Student: What surface does this antibody Fv cover?

Tutor: A helical face of a putative heme iron utilization protein from Actinomycetota, mixing hydrophobic side chains with aspartates, histidines and arginines. Every structure and outcome here is computed, and none is confirmed by experiment.

Student: The target is: MSNPFTADVIAAITKHMNHDHADDTLLICRGVGGRPTATAARMLTFDGDGGDYAVTVDGTEEEIRIPWERPLRERPEVRPEIVRLYRESAAALHARA

The starting Fv is: VH: QVQLQQPGAELVKPGASVKLSCKASGYTYTVYYMHWVKQRPGRGLEWIGRIFPVFGFTAYNEKFKSKATLQVDKPSSTAYMQLSSLTSEDSAVYYCARDEPLLPSLEDYWGQGTTLTVSS VL: QAVVTQESALTTSPGETVTLTCRSSTGAVTDDYDTNWVQEKPDHLFTGLIGGDGERVPGVPARFSGSLIGDKAALTITGGQTEDEAIYFCALLHFRKTVFGGGTKLTVL

Modelled complex:
Amino acid sequence: MSNPFTADVIAAITKHMNHDHADDTLLICRGVGGRPTATAARMLTFDGDGGDYAVTVDGTEEEIRIPWERPLRERPEVRPEIVRLYRESAAALHARA
Amino acid sequence: QVQLQQPGAELVKPGASVKLSCKASGYTYTVYYMHWVKQRPGRGLEWIGRIFPVFGFTAYNEKFKSKATLQVDKPSSTAYMQLSSLTSEDSAVYYCARDEPLLPSLEDYWGQGTTLTVSS
Amino acid sequence: QAVVTQESALTTSPGETVTLTCRSSTGAVTDDYDTNWVQEKPDHLFTGLIGGDGERVPGVPARFSGSLIGDKAALTITGGQTEDEAIYFCALLHFRKTVFGGGTKLTVL
């Protein structure tokens, strides 16, 4: 299935996340992304089904994929899903007693 | 109920240091940014910096990098800002403000502010 | 260092629409920026109005809206009310740093 998002939309969103929200991206990758010891993360790309991230664990970069809760088709849907991933990740990390 | 509690006033002498506190309650402290903002009469608001408590990561206004140090104490849900080498130019009201990460960047809850007076 | 400029003062009347603007010295305010609007009422009462996505903070009256107009960010109060008399600050977030504007004192007569 083709990506419903254009290259320009993907570039704009990933640039924004990586320049202004890198700390938030790291928290998402530590939480929902399942990499609790990650030291760095950046958003590489996304499509209608999820986003791909580069994550640094123990000095080694790996790529991981984090799915959306449901398929997305339009740009305004992306920000709410990223916020949801952040909130779930924050809850998961807080619950580690 | 989200609350940010700051002491109302501090009186200090020039050349001293002070550590201002901001105690948070009613939310998961570690995963929201905490900003510090300076307000002087007639001079508007100046952003000092922010801290992300879960990682301890900071960002500062370059003007304040040698003046202010931001810290957190996670167990007490308390943010601190230390101001060093105080002068009369540091007399101001200082606010802490919570920011929900990502979008939107809101600074949605503010403390009532601590009035710092630097006087001999 | 960026300088963020706002009108120093504006006057309006109840029921009128007023628009406050926010300009950056480094160039046009685009959708690359998170632009926030904050209201200050007497006794240092600060309330967030518009978040970085351009949407109202929950609980903020519908008469407040944020937008981009030309190369500036704008706060529009549609049908202003006497309780809207306040100082309004914009704040621009770029590269993890925030710069506040000088504030606009809005008088409602």

Numbering is sequential along each chain. Binder residues carry VH or VL, and unprefixed residues are the target's.

The first trial makes VH Y32S, VH F55L and VH E100D. What do the original residues touch, and what happens?

Tutor: The tyrosine grazes Y86, the phenylalanine lies against L26, L27 and R30, and the glutamate pairs with R87. The variant ranks worse, leaving the start as the running best. Its pose is too uncertain for contacts to explain why.

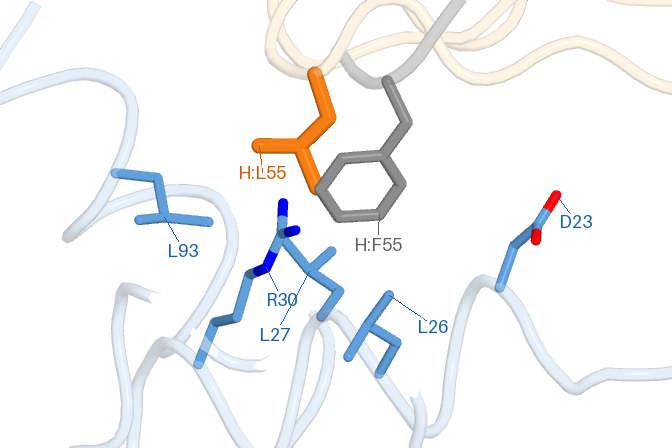
VH F55L near L26, L27 and R30, with the old side chain gray, the new one orange and target residues blue. Each close-up shows one of several predicted models, with close polar atoms joined by dashes; the description keeps to bonds found in a majority of the models.

Student: What about VH T30N, VH F52I, VH F55Q and VL F95D? The threonine has no steady partner, VH F52 touches D23, VH F55 covers the L27 patch, and VL F95 meets H19 and D20.

Tutor: Computed binding goes up, and all four carry forward. VH N30 hydrogen-bonds to H94, VH I52 reaches L27, and VH Q55 keeps L27 while hydrogen-bonding to R30. VL D95 retains a backbone bond to D20. Polar partners around a hydrophobic patch may be the gain.

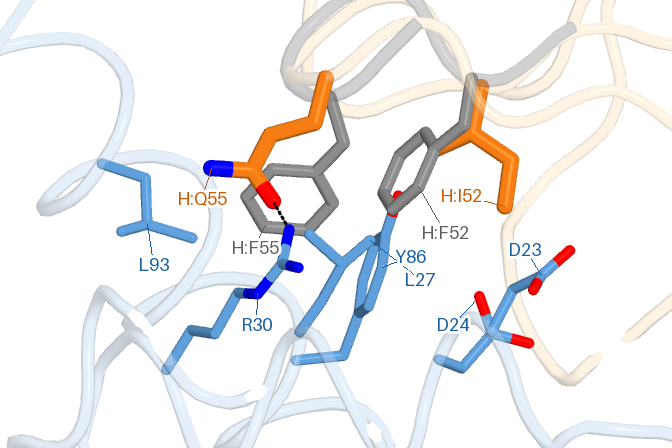
VH F55Q and VH F52I near L27 and R30, with the old binder laid onto the new pose.

Student: Next come VH I52V, VH L102F and VL Y33R. The isoleucine touches L27, the CDR-H3 leucine sits in a pocket of M17, H21, D24, I82, V83 and Y86, and the tyrosine has no steady contact.

Tutor: This is predicted to bind more weakly. VH F102 keeps the same neighbors, VL R33 only brushes H16, and VH V52 hardly reaches L27. The shorter valine may loosen that packing.

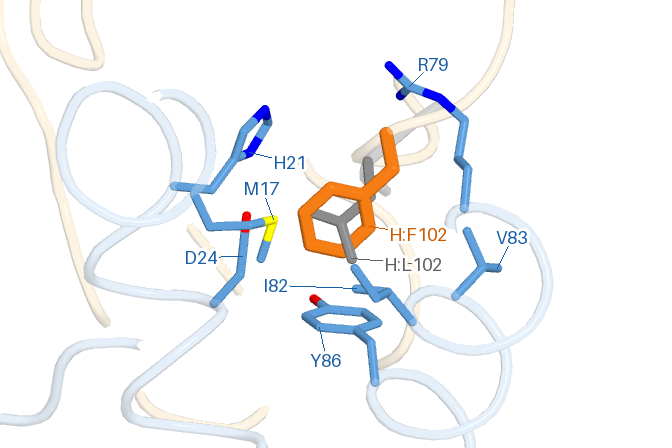
VH L102F among M17, H21, I82 and Y86.

Student: And VH N30S, VH Q55E and VL D95H, replacing hydrogen-bond partners of H94, R30 and D20?

Tutor: The ranking is about level, so none is kept. VH S30 loses the bond to H94, VH E55 forms a salt bridge with R30, and VL H95 preserves the backbone bond. Gains and losses may cancel.

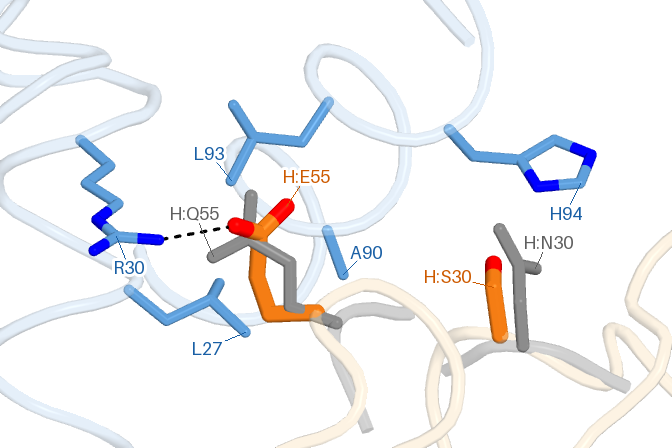
VH Q55E and VH N30S near R30 and H94.

Student: How do VH F57L, VH L102Y and VL D31E fare? The phenylalanine covers D23, L26 and L27, the leucine occupies the pocket, and the aspartate pairs with R75.

Tutor: They rank better and join the running best. VH Y102 now packs against H16 and R79 instead of D24 and Y86, VH L57 keeps D23 and L27, and VL E31 keeps the salt bridge. A ring with a polar tip may suit this partly polar pocket, though its contribution isn't isolated.

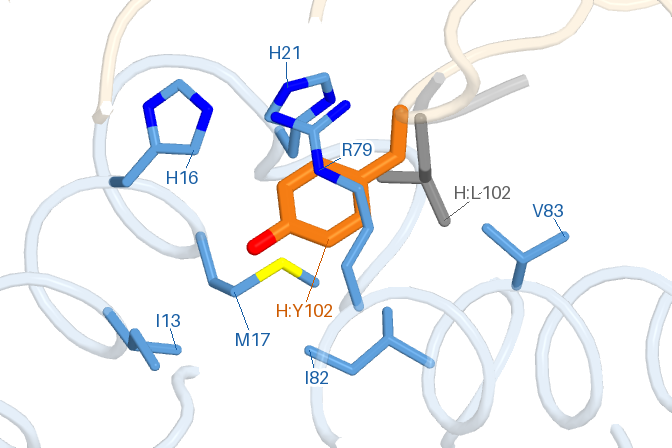
VH L102Y among H16, M17, H21 and R79.

Student: Consider VH V31I, VH Y33H and VH R50S. The old residues make a backbone bond to Y86, a hydrogen bond to D24 and a salt bridge with D23.

Tutor: Computed binding goes down. VH I31 keeps its bond and VH H33 bonds to D24 and Y86, but VH S50 has no steady contact. Losing the charge pair with D23 is the likeliest cost.

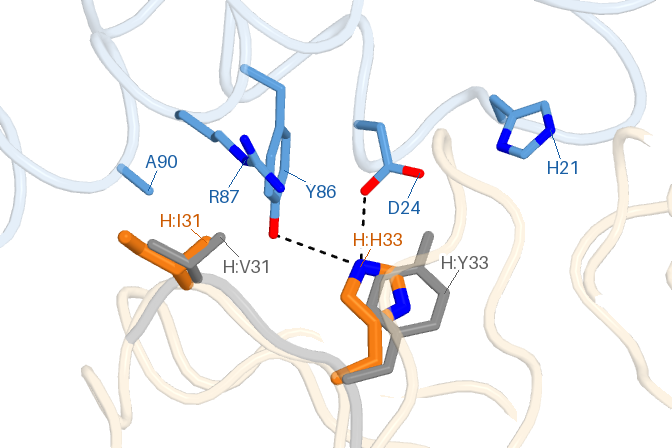
VH V31I and VH Y33H near D24 and Y86.

Student: Then VH L103Y, VH P104D and VL H94Y? The leucine touches V83, the proline has no steady partner, and the histidine skims D20.

Tutor: The design is predicted to bind more tightly, so all three stay. VH Y103 lies against R79 and VL Y94 against H19, while VH D104 has no steady partner. Broad aromatic rings plausibly suit the flat groups of arginine and histidine.

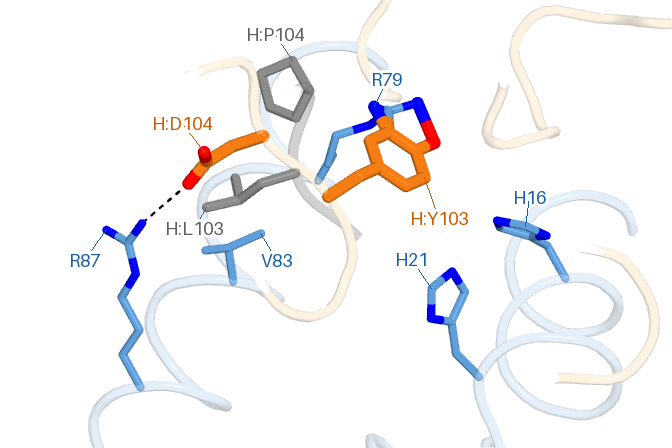
VH L103Y and VH P104D near R79, V83 and R87.

Student: What of VH L57F, VH Y103Q and VL R96H? The leucine touches D23 and L27, the tyrosine R79, and the arginine touches A22 and pairs with D23.

Tutor: That ranks far worse. VH F57 regains L26, but VH Q103 leaves R79 for V83, and VL H96 trades the salt bridge for contact with D20. Those losses probably outweigh the extra packing.

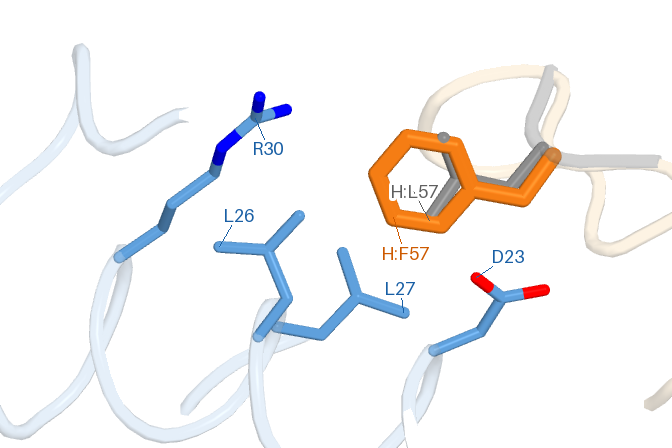
VH L57F beside D23, L26 and L27.

Student: Suppose VH Y102L, VL Y94N and VL R96K replace the pocket tyrosine, the ring on H19 and that same arginine.

Tutor: Computed binding is essentially unchanged, and the running best stands. VH L102 fills the pocket, VL N94 only grazes H19 and D20, and VL K96 still pairs with D23. This suggests that positive charge matters more there than arginine itself.

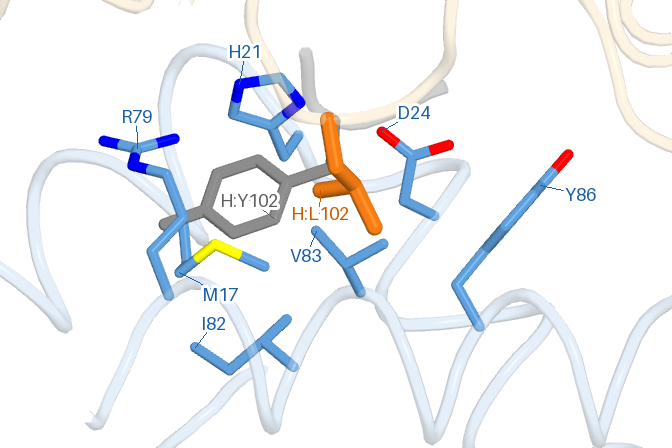
VH Y102L among M17, H21, V83 and Y86.

Student: Another trial makes VH Y33F, VH P101V and VL Y33K. VH Y33 hydrogen-bonds to D24, the proline rests on Y86, and VL Y33 brushes H16 and D20.

Tutor: It is predicted to bind worse. VH F33 touches D24 and Y86 but lacks the bonding hydroxyl, VH V101 stays on Y86, and VL K33 finds no steady partner. VH V31 also loses its backbone bond. The missing hydrogen bonds may outweigh a new salt bridge from VH D104 to R79.

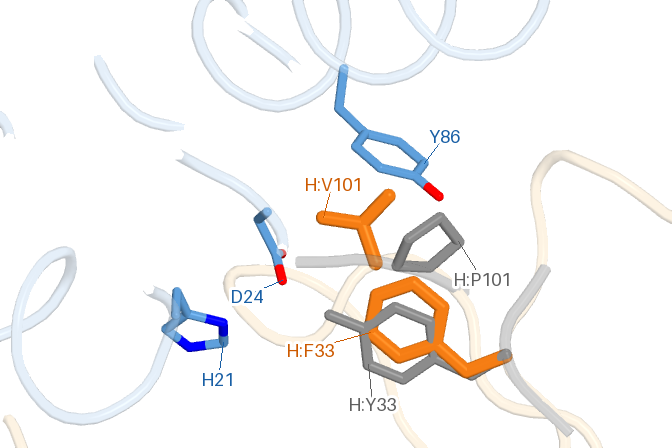
VH Y33F and VH P101V near D24 and Y86.

Student: What follows from VH Q55D, VH Y102F and VL Y33D? The glutamine meets L27 and R30, VH Y102 is in the pocket, and VL Y33 lies near D20.

Tutor: The variant ranks worse. VH F102 still fills the pocket and VH D55 pairs with R30, but VH positions 52, 55 and 57 all lose L27. VL D33 also brings negative charge close to D20. Both lost packing and repulsion could contribute.

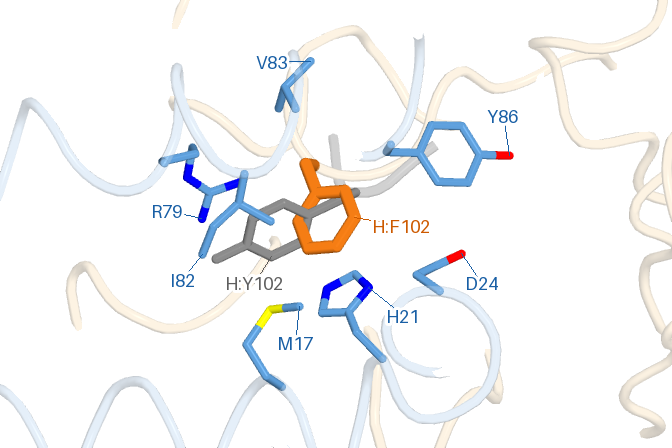
VH Y102F among M17, H21, I82 and Y86.

Student: And VH Q55F, VH Y102L and VL D95G? Those alter the same glutamine and pocket tyrosine, plus an aspartate touching H19 and backbone-bonded to D20.

Tutor: Computed binding drops. VH F55 covers L27, R30 and L93, VH L102 occupies the pocket, and VL G95 makes backbone bonds to H19 and D20. However, VH I52 and VH L57 lose L27, so the bulky ring may displace its CDR-H2 neighbors.

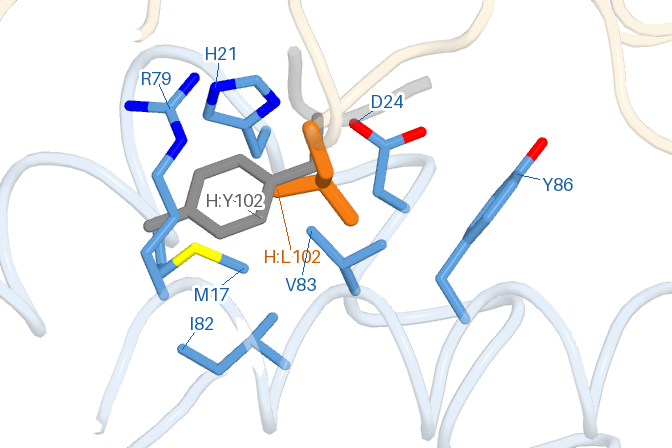
VH Y102L near M17, D24, I82 and Y86.

Student: How about VH L106R, VL V29I and VL Y33N? The first two have no steady contact, and the tyrosine skims H16 and D20.

Tutor: This is predicted to bind better and becomes the running best. Of the new residues, only VL N33 even grazes the target, at H16. Elsewhere, VH Y103 gains H16 and VL D32 gains A12. The effect may be indirect, through loop positioning, and no single substitution can take the credit.

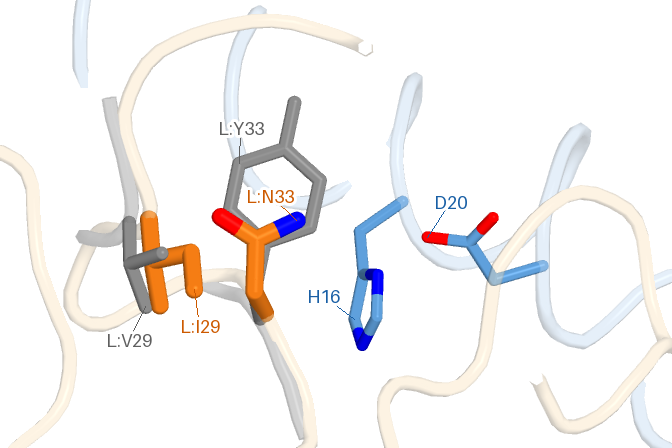
VL Y33N and VL V29I with H16 and D20.

Student: Next are VH Y102H, VH Y103W, VL L93E and VL D95T. VH Y102 touches M17, H21 and I82, VH Y103 touches H16 and R79, the leucine D20 and H21, and the aspartate H19 and D20.

Tutor: Computed binding falls sharply. VH W103 makes broad contact, but VH H102 loses H21 and I82, VL T95 loses H19, and VL E93 scarcely reaches H21. CDR-L1 contacts with A12, H16 and R75 also diminish. Placing a charge where leucine packed may be one cause.

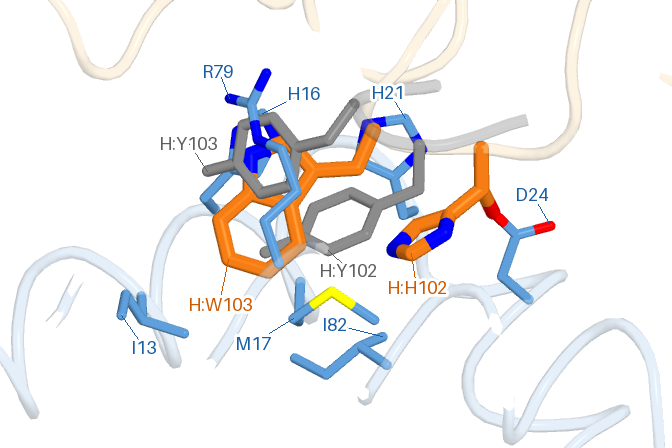
VH Y103W and VH Y102H near H16, M17 and R79.

Student: What about VH Y102A, VL D34Y and VL Y94M? They remove the pocket ring, hydrogen bonds to H16 and H21, and the ring on H19.

Tutor: The design ranks about the same and isn't adopted. VH A102 touches V83 and Y86, VL Y34 has no steady contact, and VL M94 brushes D20. New packing elsewhere, including VH Y103 on I82, may compensate.

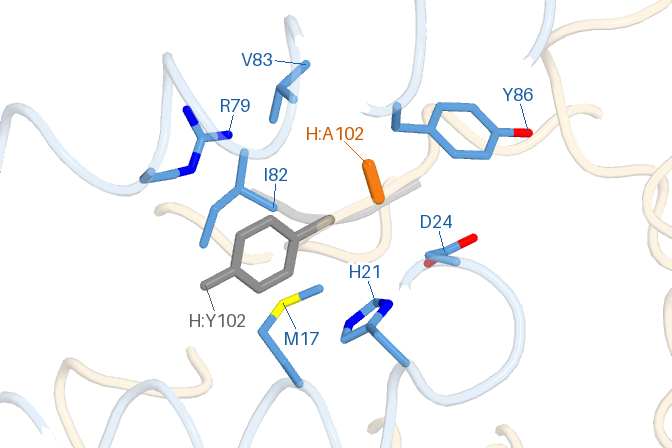
VH Y102A near I82, V83 and Y86.

Student: And VH Y33S, VH Y102L and VL D95N, changing the partner of D24, the pocket residue and the aspartate at H19 and D20?

Tutor: Predicted binding holds steady, as does the running best. VH S33 loses D24, VH L102 touches V83 and Y86, and VL N95 keeps both contacts. The D24 hydrogen bond therefore looks dispensable, and its loss alone is unlikely to explain the trial with VH Y33F.

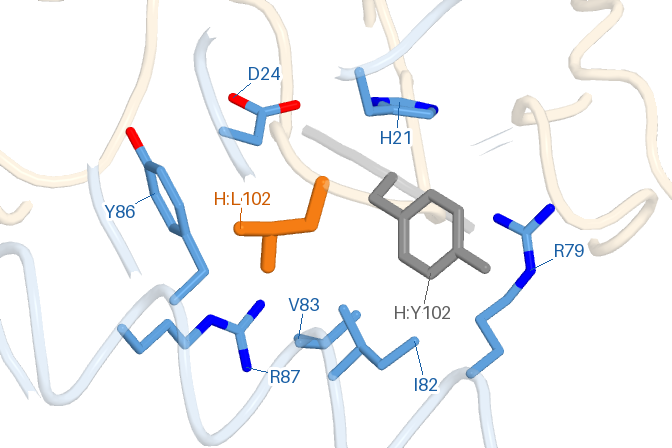
VH Y102L beside V83 and Y86.

Student: Take VH E100D, VH D104S and VL L93R. Both acids pair with R87, and the leucine rests against D20 and H21.

Tutor: The result is predicted to bind far more weakly. VH D100 keeps its salt bridge, VH S104 loses its own, and VL R93 makes only glancing contact. VH Y103 also leaves H16 and R79. Lost charge pairing and disturbed packing are both plausible causes.

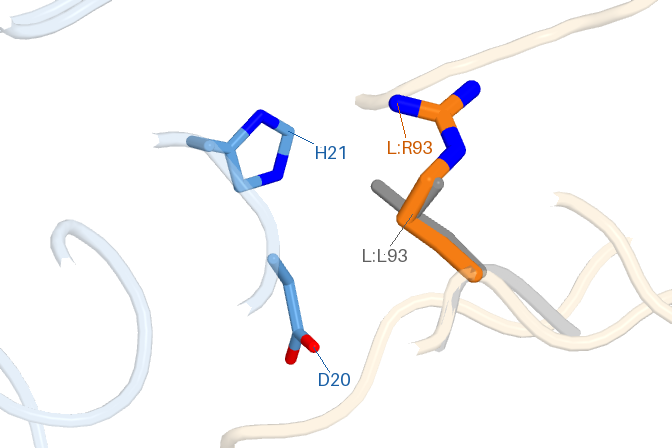
VL L93R beside D20 and H21.

Student: What do VH V31P, VH L57D and VL L93F do? The valine is backbone-bonded to Y86, VH L57 touches D23 and L27, and VL L93 touches D20 and H21.

Tutor: They rank worse. VH P31 and VL F93 preserve their contacts and VH D57 pairs with R30, but VH positions 52, 54, 55 and 57 all lose L27. As with VH Q55D, a salt bridge seems poor payment for that packing.

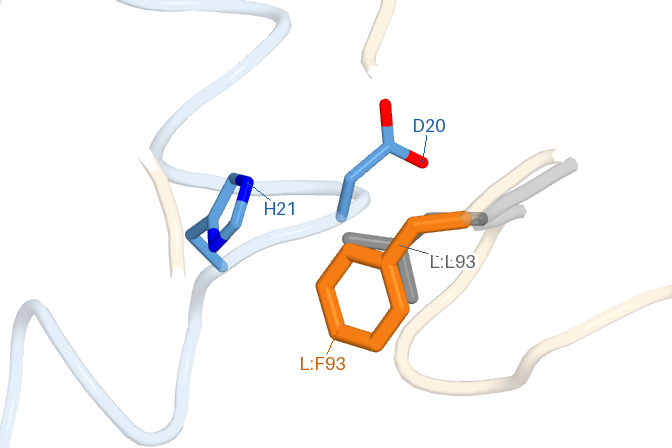
VL L93F beside D20 and H21.

Student: Which design is best overall?

Tutor: The one from the thirteenth trial, which ranks far better than the start and has a confidently predicted interface. Its VH carries T30N, F52I, F55Q, F57L, L102Y, L103Y, P104D and L106R, and its VL carries V29I, D31E, Y33N, H94Y and F95D.

Its sequence is: VH: QVQLQQPGAELVKPGASVKLSCKASGYTYNVYYMHWVKQRPGRGLEWIGRIIPVQGLTAYNEKFKSKATLQVDKPSSTAYMQLSSLTSEDSAVYYCARDEPYYDSREDYWGQGTTLTVSS VL: QAVVTQESALTTSPGETVTLTCRSSTGAITEDNDTNWVQEKPDHLFTGLIGGDGERVPGVPARFSGSLIGDKAALTITGGQTEDEAIYFCALLYDRKTVFGGGTKLTVL

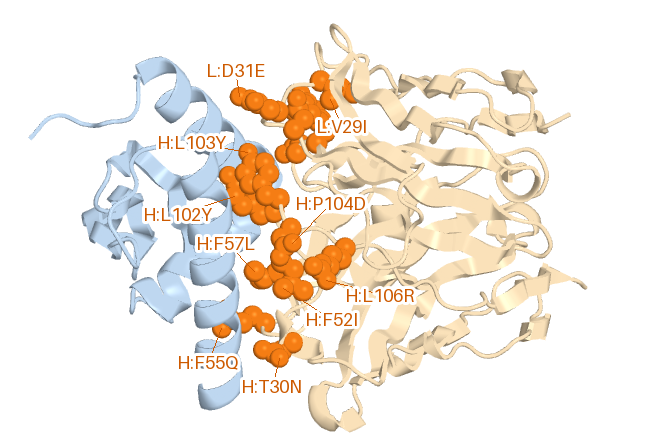
The final complex, with the target pale blue, the binder pale orange and changed side chains as orange spheres.

Student: So what does this target want from a binder?

Tutor: The substitutions come in groups, so individual roles are inferred. The predictions favor aliphatic side chains around L27, at VH 52, 54 and 57, with glutamine or glutamate at VH 55 reaching R30 while still covering L27. They also favor matched charges: positive at VH 50 and VL 96 for D23, and negative at VH 100 and 104 for R87 and at VL 31 and 32 for R75.

Tyrosine at VH 103 suits H16 and R79, and leucine at VL 93 suits D20 and H21. VH 102 is well surrounded but looks tolerant, since leucine and even alanine appear in designs that rank level. The predictions argue against charge at VL 93, an acid at VL 33 beside D20, removing a positive partner of D23, and any CDR-H2 change that gives up L27 to reach R30.